Student: The target is the self-protective colicin-like immunity protein from Actinomycetes, with this sequence: MTTHGEHRIRTWRRPSEVTPGSAVARQLDLMRRLVDGHLTGPDFARAWLAARRDLLHGGERVREPFERALSEVFYLLDDYPIDPALRSPGDTTDEQLHQGVRDALAKLADLER

The starting design is an 83-residue minibinder: SELIRKIKKLMKDFEEFRKSAKDPKIIEAIDKSLKALDELLKEVKRAEEEAGDEFEDSSESEALRMEAIFLRIELEELVKANQ

Here is the predicted structure of the unmutated complex.
Amino acid sequence: MTTHGEHRIRTWRRPSEVTPGSAVARQLDLMRRLVDGHLTGPDFARAWLAARRDLLHGGERVREPFERALSEVFYLLDDYPIDPALRSPGDTTDEQLHQGVRDALAKLADLER
Amino acid sequence: SELIRKIKKLMKDFEEFRKSAKDPKIIEAIDKSLKALDELLKEVKRAEEEAGDEFEDSSESEALRMEAIFLRIELEELVKANQ
Repeated sequence: MTTHGEHRIRTWRRPSEVTPGSAVARQLDLMRRLVDGHLTGPDFARAWLAARRDLLHGGERVREPFERALSEVFYLLDDYPIDPALRSPGDTTDEQLHQGVRDALAKLADLER
Repeated sequence: SELIRKIKKLMKDFEEFRKSAKDPKIIEAIDKSLKALDELLKEVKRAEEEAGDEFEDSSESEALRMEAIFLRIELEELVKANQ
């Protein structure tokens, strides 16, 4: 029996529903800062993945297709070495990261309609 | 599985870097990371056995992938520190 429902999973369908200060809110802010040119790819990768880790341990959940858009960014980073000198053919490039995050933000903006 | 292949490749990359590393503190960090990767590999194998075909789309597989990514970042930072 639930005595404090607010301590359970918070579930959001679109970015405007996301609680300020949440792990998801931090992920969204970092994505915007990357595409605005205010973060480098490596700094984005470190911070965004740390926020994603907090999401997995916390009580936050986003629904499809919101979750799908975030998952696409995760899989870009899965192949994104932060040191360009260690990248191999097939790894995510800085340009691919920027474009993939722009595409994810565009999908998230569509959820607001 | 793809995650097992990524972990094994990362272990190989740490081992190759270890051959040229000279700073004892960096070597110690490499050895700690190799131990963590070995434990992660065992955990992934167990999780794949338990989940079967569903492992790749599970939240557990994402968490394990994320731990592998942070170890890759550690390698990249140690390589830079050794220069």

How does it sit on the target?

Tutor: All structures and outcomes here come from computation, with nothing measured in an experiment. The binder rests mainly on its third helix. In the middle, its Met66, Ile69 and Phe70 cover a patch that includes the target's Leu49, Leu56 and Phe74. Farther along, its Arg72 and Glu76 hydrogen-bond to the target's backbone between Leu77 and Asp83, where a helix runs into a loop.

Salt bridges flank this core. The binder's Glu62, Glu67 and Glu77 pair with target Arg52, Arg53 and Arg46, respectively. Binder Arg65 pairs with target Asp78, and Lys6, on the binder's first helix, reaches target Asp78 and Asp79.

Student: The first step is p.Met66Leu. How does it fare?

Tutor: It comes out ahead in the prediction and becomes the current lead. Methionine lies against the target's Arg52, Arg53, Leu56 and Phe74, and leucine trades Leu56 for Leu49. Binder Phe70 also gains contact with target Ala50, though some packing is lost elsewhere. The shorter, branched side chain may fit this patch more snugly.

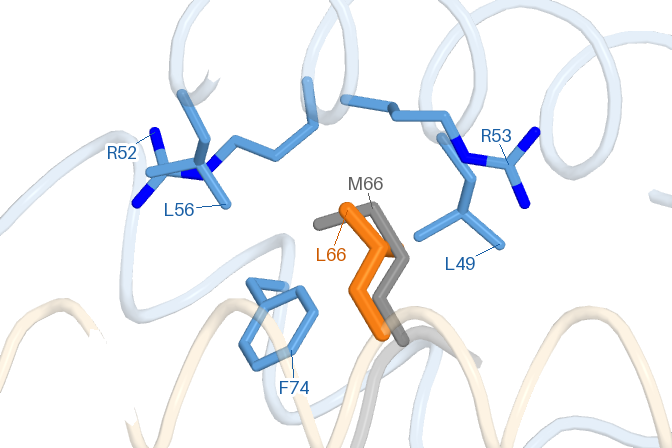
The edit p.Met66Leu, with the old side chain in gray, the new one in orange, and target Leu49, Arg52, Arg53, Leu56 and Phe74 in blue. These views use one predicted model apiece and draw its polar contacts as dashes; the discussion ignores those that don't recur across predictions.

Student: What about p.Leu66Trp at the same position?

Tutor: That is predicted to weaken binding greatly, so leucine stays. The tryptophan variant cannot be placed reliably on the target, which leaves no new contacts to interpret. Its double ring may be too large for the space leucine occupies.

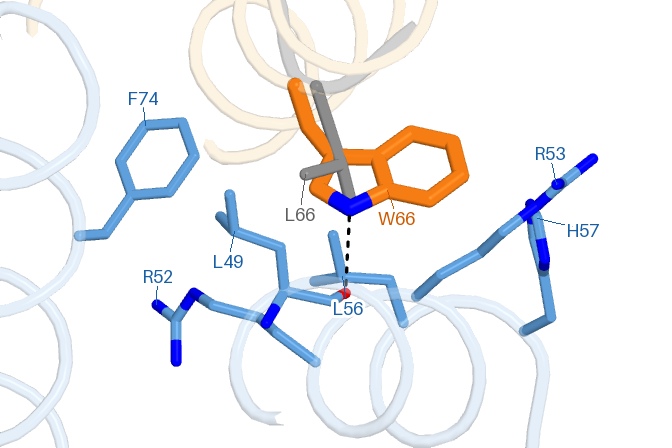
The edit p.Leu66Trp, with target Leu49, Arg52, Arg53 and Phe74.

Student: What does p.Glu67Gln do?

Tutor: The prediction is essentially level, and the edit is not kept. Binder Glu67 forms a salt bridge with target Arg53, whereas neutral glutamine finds no lasting partner. That bridge seems to add little, perhaps because water competes for the charges.

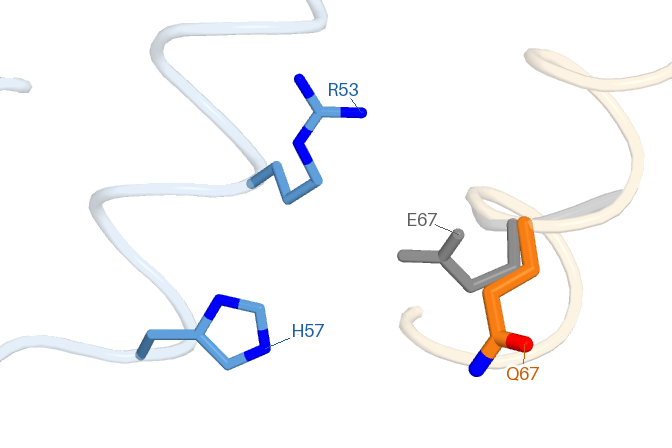
The edit p.Glu67Gln, beside target Arg53 and His57.

Student: And the same exchange elsewhere on that helix, p.Glu62Gln?

Tutor: This one is predicted to strengthen binding, and it joins Leu66 in the current lead. The salt bridge to target Arg52 gives way to hydrogen bonds with Arg52 and Ser71, while contact with Phe74 remains. An amide can both donate and accept hydrogen bonds, which may suit this site. Removing the charge may also help, since the target's own Glu67 is nearby in the starting design.

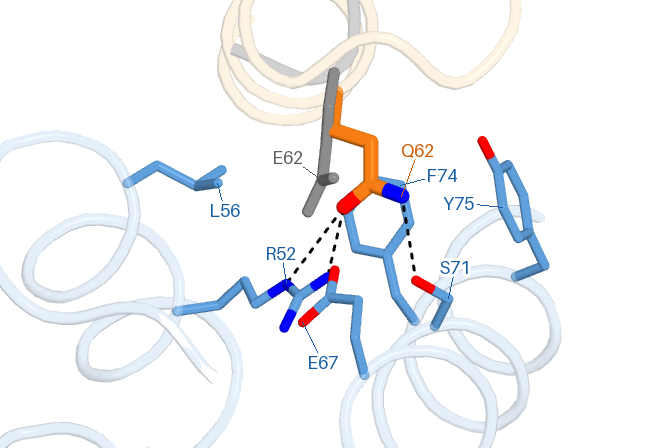
The edit p.Glu62Gln, among target Arg52, Glu67, Ser71 and Phe74.

Student: How does p.Arg65His compare with that lead?

Tutor: It comes out behind in the prediction. Arginine lies along the target's Phe74, Tyr75 and Asp78 and forms a salt bridge with Asp78. Histidine keeps Phe74 and a hydrogen bond to Asp78, but being shorter and mostly uncharged, it probably cannot match arginine's reach or attraction.

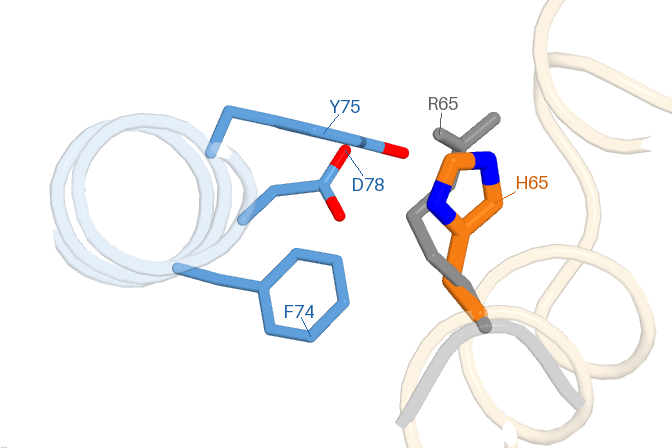
The edit p.Arg65His, with target Phe74, Tyr75 and Asp78.

Student: The next step is p.Ala63Leu. What happens?

Tutor: Predicted binding is about unchanged, so alanine stays. Alanine only grazes target Leu56, while leucine settles against both Leu56 and His57. The added contact brings no evident benefit, and the contacts alone do not say why.

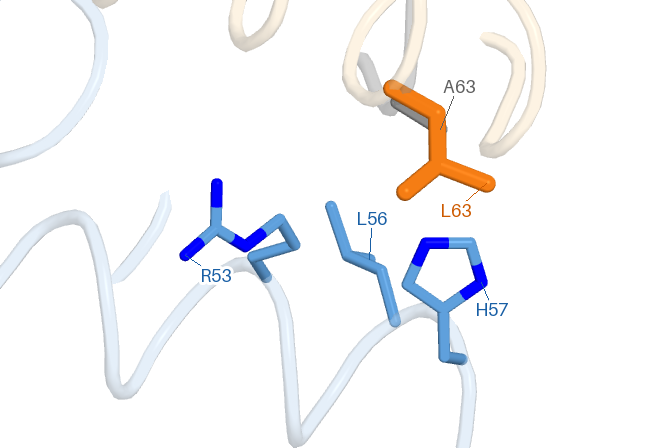
The edit p.Ala63Leu, near target Arg53, Leu56 and His57.

Student: What comes of p.Glu76Leu?

Tutor: It is predicted to diminish binding sharply. Glutamate nestles against the target's Pro81, Ile82, Asp83 and Leu86 and hydrogen-bonds to the backbone of Ile82 and Asp83. Leucine retains only a contact with Asp83. Loops often expose backbone NH groups that a carboxylate can engage and a hydrocarbon cannot, which likely explains the loss.

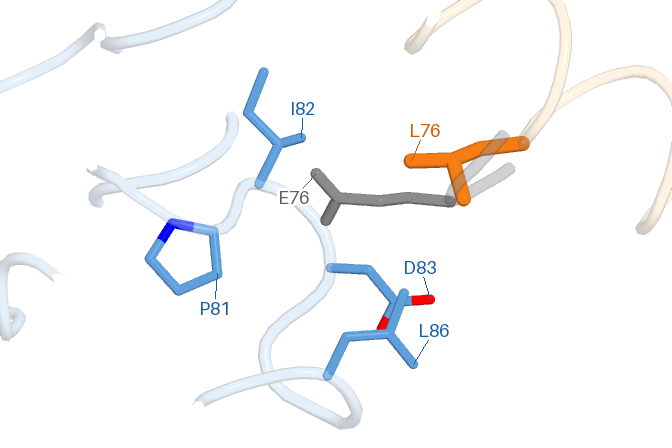
The edit p.Glu76Leu, with target Pro81, Ile82, Asp83 and Leu86.

Student: Back in the middle of the helix, how does p.Leu66Tyr do?

Tutor: It falls far behind in the prediction. Tyrosine keeps leucine's contacts with target Arg52, Arg53 and Phe74, adds Leu49 and Leu56, and hydrogen-bonds to Arg52. However, the neighboring binder Arg65 loses its hold on target Phe74 and Tyr75. Together with the tryptophan result, this suggests that a bulky ring crowds the site, even when it touches more of the target.

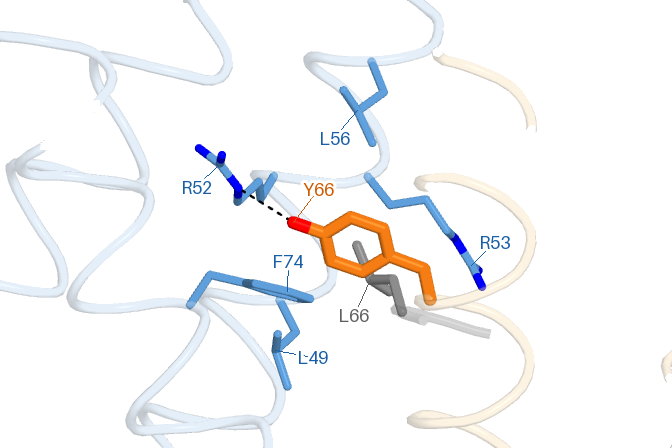
The edit p.Leu66Tyr, among target Leu49, Arg52, Arg53, Leu56 and Phe74.

Student: What about p.Lys6Ile, on the first helix?

Tutor: The edit is predicted to weaken binding. Lysine forms salt bridges with the target's Asp78 and Asp79, and isoleucine makes no persistent contact. A long, positive side chain appears useful for reaching this acidic patch from outside the main binding helix.

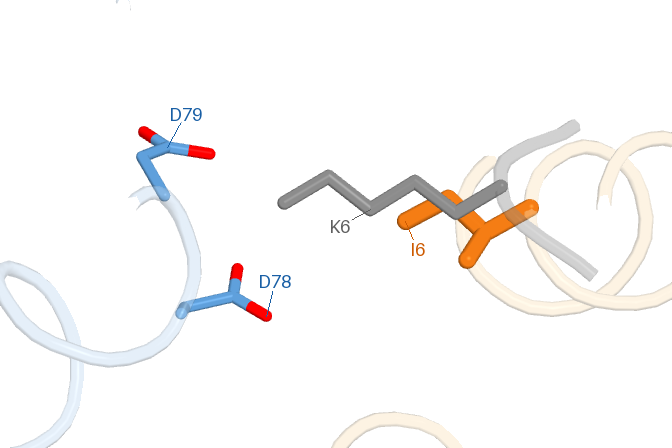
The edit p.Lys6Ile, with target Asp78 and Asp79.

Student: And p.Arg65Tyr?

Tutor: The prediction puts it behind the current lead. Tyrosine still rests against target Phe74 and Asp78, but gives up Tyr75 and the salt bridge. As with histidine, a ring seems a poor substitute for a flexible chain ending in a positive charge.

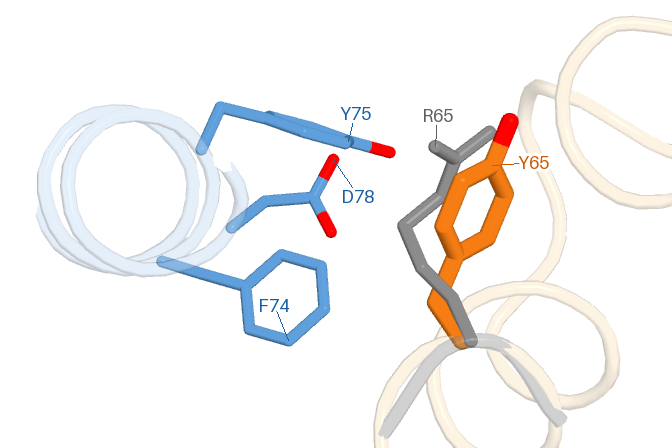
The edit p.Arg65Tyr, beside target Phe74, Tyr75 and Asp78.

Student: What does p.Ser59Arg do?

Tutor: It is predicted to boost binding, so the current lead now carries Arg59, Gln62 and Leu66. Serine, near the start of the third helix, hardly reaches target Leu56. Arginine hydrogen-bonds to the backbone of the target's Leu55, Leu56 and Gly58 and lies against Leu56 and Arg61. Binder Gln62 also gains a hydrogen bond to target Tyr75. A target helix ends here, and its exposed carbonyls probably suit arginine well enough to offset the like charge of Arg61.

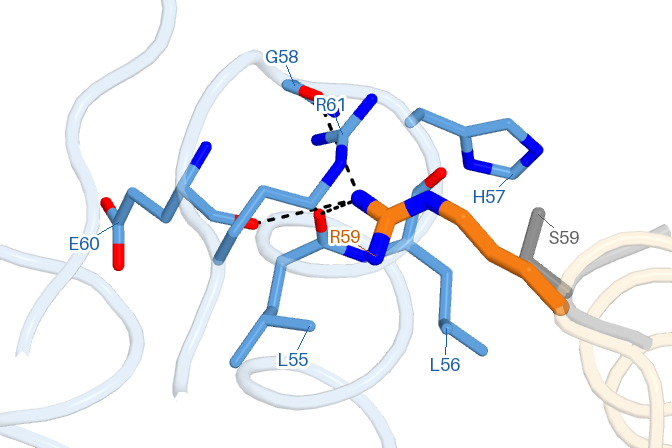
The edit p.Ser59Arg, with target Leu55, Leu56, Gly58 and Arg61.

Student: How does p.Arg65His fare on this new lead?

Tutor: Again it comes out behind in the prediction. Histidine touches target Phe74 and Asp78, with a hydrogen bond replacing the salt bridge. Both this position and binder Gln62 lose contact with target Tyr75, and binder Asp57 loses a salt bridge to target Arg68. The preference for arginine holds in both backgrounds.

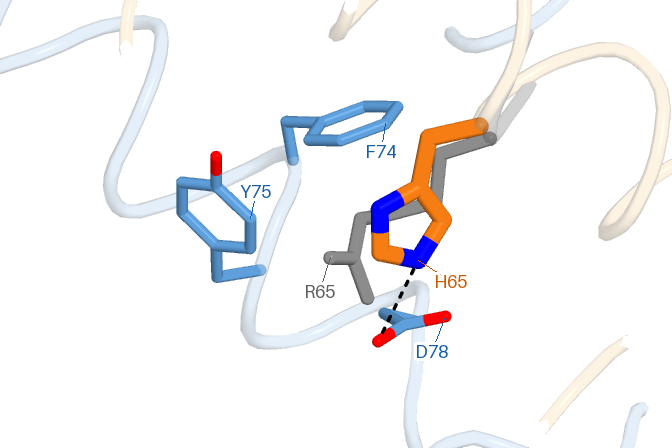
The edit p.Arg65His, near target Phe74, Tyr75 and Asp78.

Student: What is the effect of p.Arg72Ile?

Tutor: Binding is predicted to weaken greatly. Arginine hydrogen-bonds to the backbone of the target's Leu77, Asp78 and Tyr80, while isoleucine has no stable contact. Binder Glu76 also loses its packing against target Pro81 and its bond to Ile82, so Arg72 may help seat that whole stretch of the binder.

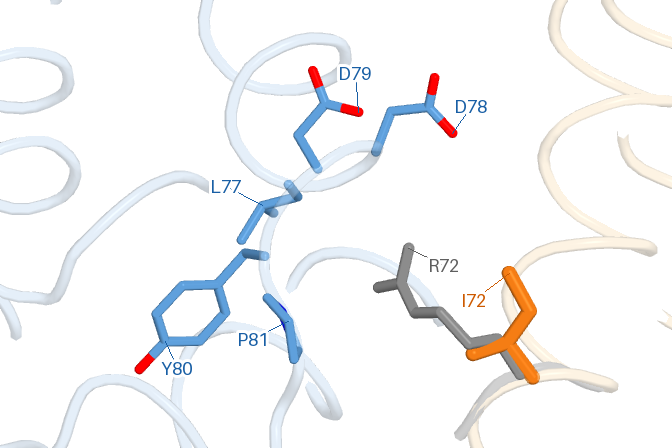
The edit p.Arg72Ile, with target Leu77, Asp78, Tyr80 and Pro81.

Student: How about p.Gln62Tyr?

Tutor: That step lands far behind in the prediction. Tyrosine leans on target Leu56 and Tyr75 but forfeits glutamine's hydrogen bonds to Arg52, Ser71 and Tyr75. The binder's Asp57 and Arg59 lose polar contacts too, suggesting that the large ring disturbs the surrounding network.

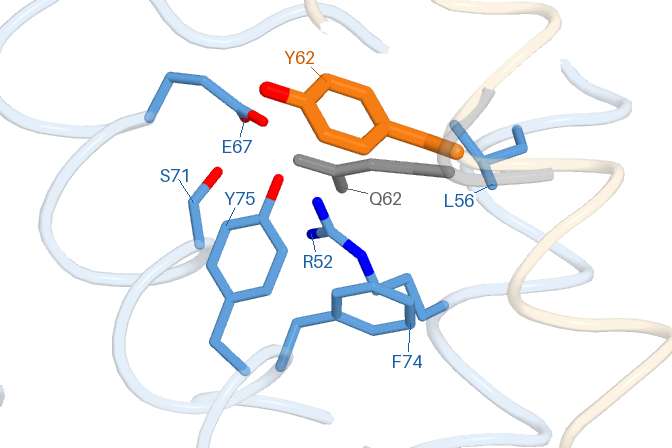
The edit p.Gln62Tyr, among target Arg52, Leu56, Ser71 and Tyr75.

Student: What happens with p.Arg59Glu?

Tutor: It is predicted to diminish binding. Glutamate keeps contact with target Leu56 and forms a salt bridge with Arg61, but cannot donate hydrogen bonds to backbone carbonyls. The binder's Asp57 and Gln62 also lose polar contacts. Those losses apparently outweigh the favorable charge pairing.

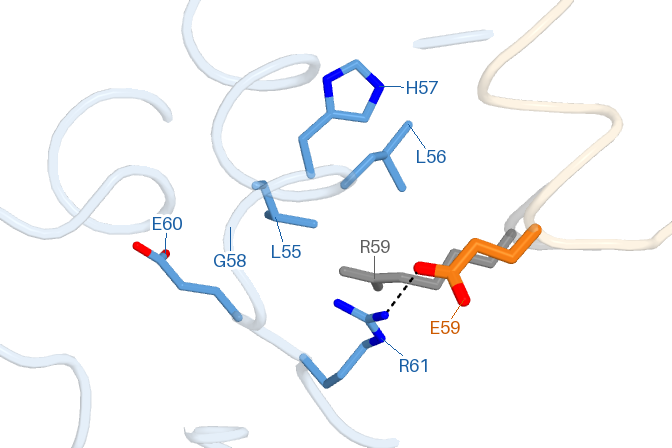
The edit p.Arg59Glu, beside target Leu55, Leu56, Gly58 and Arg61.

Student: And p.Arg59Tyr?

Tutor: It comes out behind in the prediction, so arginine stays. Tyrosine lies against the target's Leu56, Arg61 and Glu67 and hydrogen-bonds to that glutamate. Like serine and glutamate at this position, it lacks arginine's backbone bonds, which supports the idea that they provide the advantage.

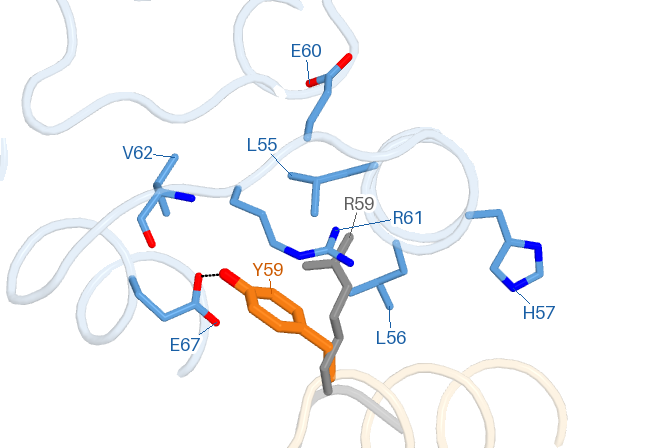
The edit p.Arg59Tyr, with target Leu56, Arg61 and Glu67.

Student: Which design is best overall?

Tutor: The one carrying p.Ser59Arg/p.Glu62Gln/p.Met66Leu, which comes out far ahead of the start in the prediction and has a confidently modelled interface. Its sequence is: SELIRKIKKLMKDFEEFRKSAKDPKIIEAIDKSLKALDELLKEVKRAEEEAGDEFEDSRESQALRLEAIFLRIELEELVKANQ

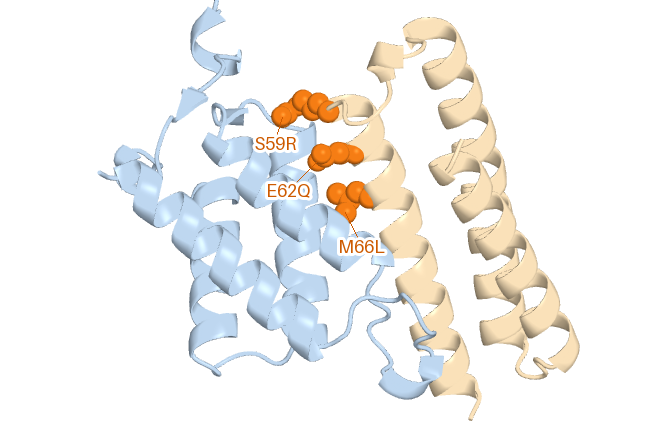
The whole final complex, with the target in pale blue, the binder in pale orange, and the side chains changed by p.Ser59Arg/p.Glu62Gln/p.Met66Leu as orange spheres.

Student: So what does this target want from a binder?

Tutor: The predictions favor a helix that hydrogen-bonds to the target's backbone at both ends of the interface, through binder Arg59 at one end and Arg72 and Glu76 at the other. Between them, they favor a compact hydrophobic residue such as leucine at 66, beside the untested Ile69 and Phe70, and a neutral amide at 62. Long, positive side chains at binder positions 6 and 65 suit the acidic patch around target Asp78.

The edits tried at binder positions 63 and 67 make little difference. The predictions argue most strongly against bulky aromatics at 62 or 66 and hydrophobic replacements at 72 or 76. They also disfavor giving up Arg59, Arg65 or Lys6 for the alternatives tried, even where the replacement makes new contacts of its own.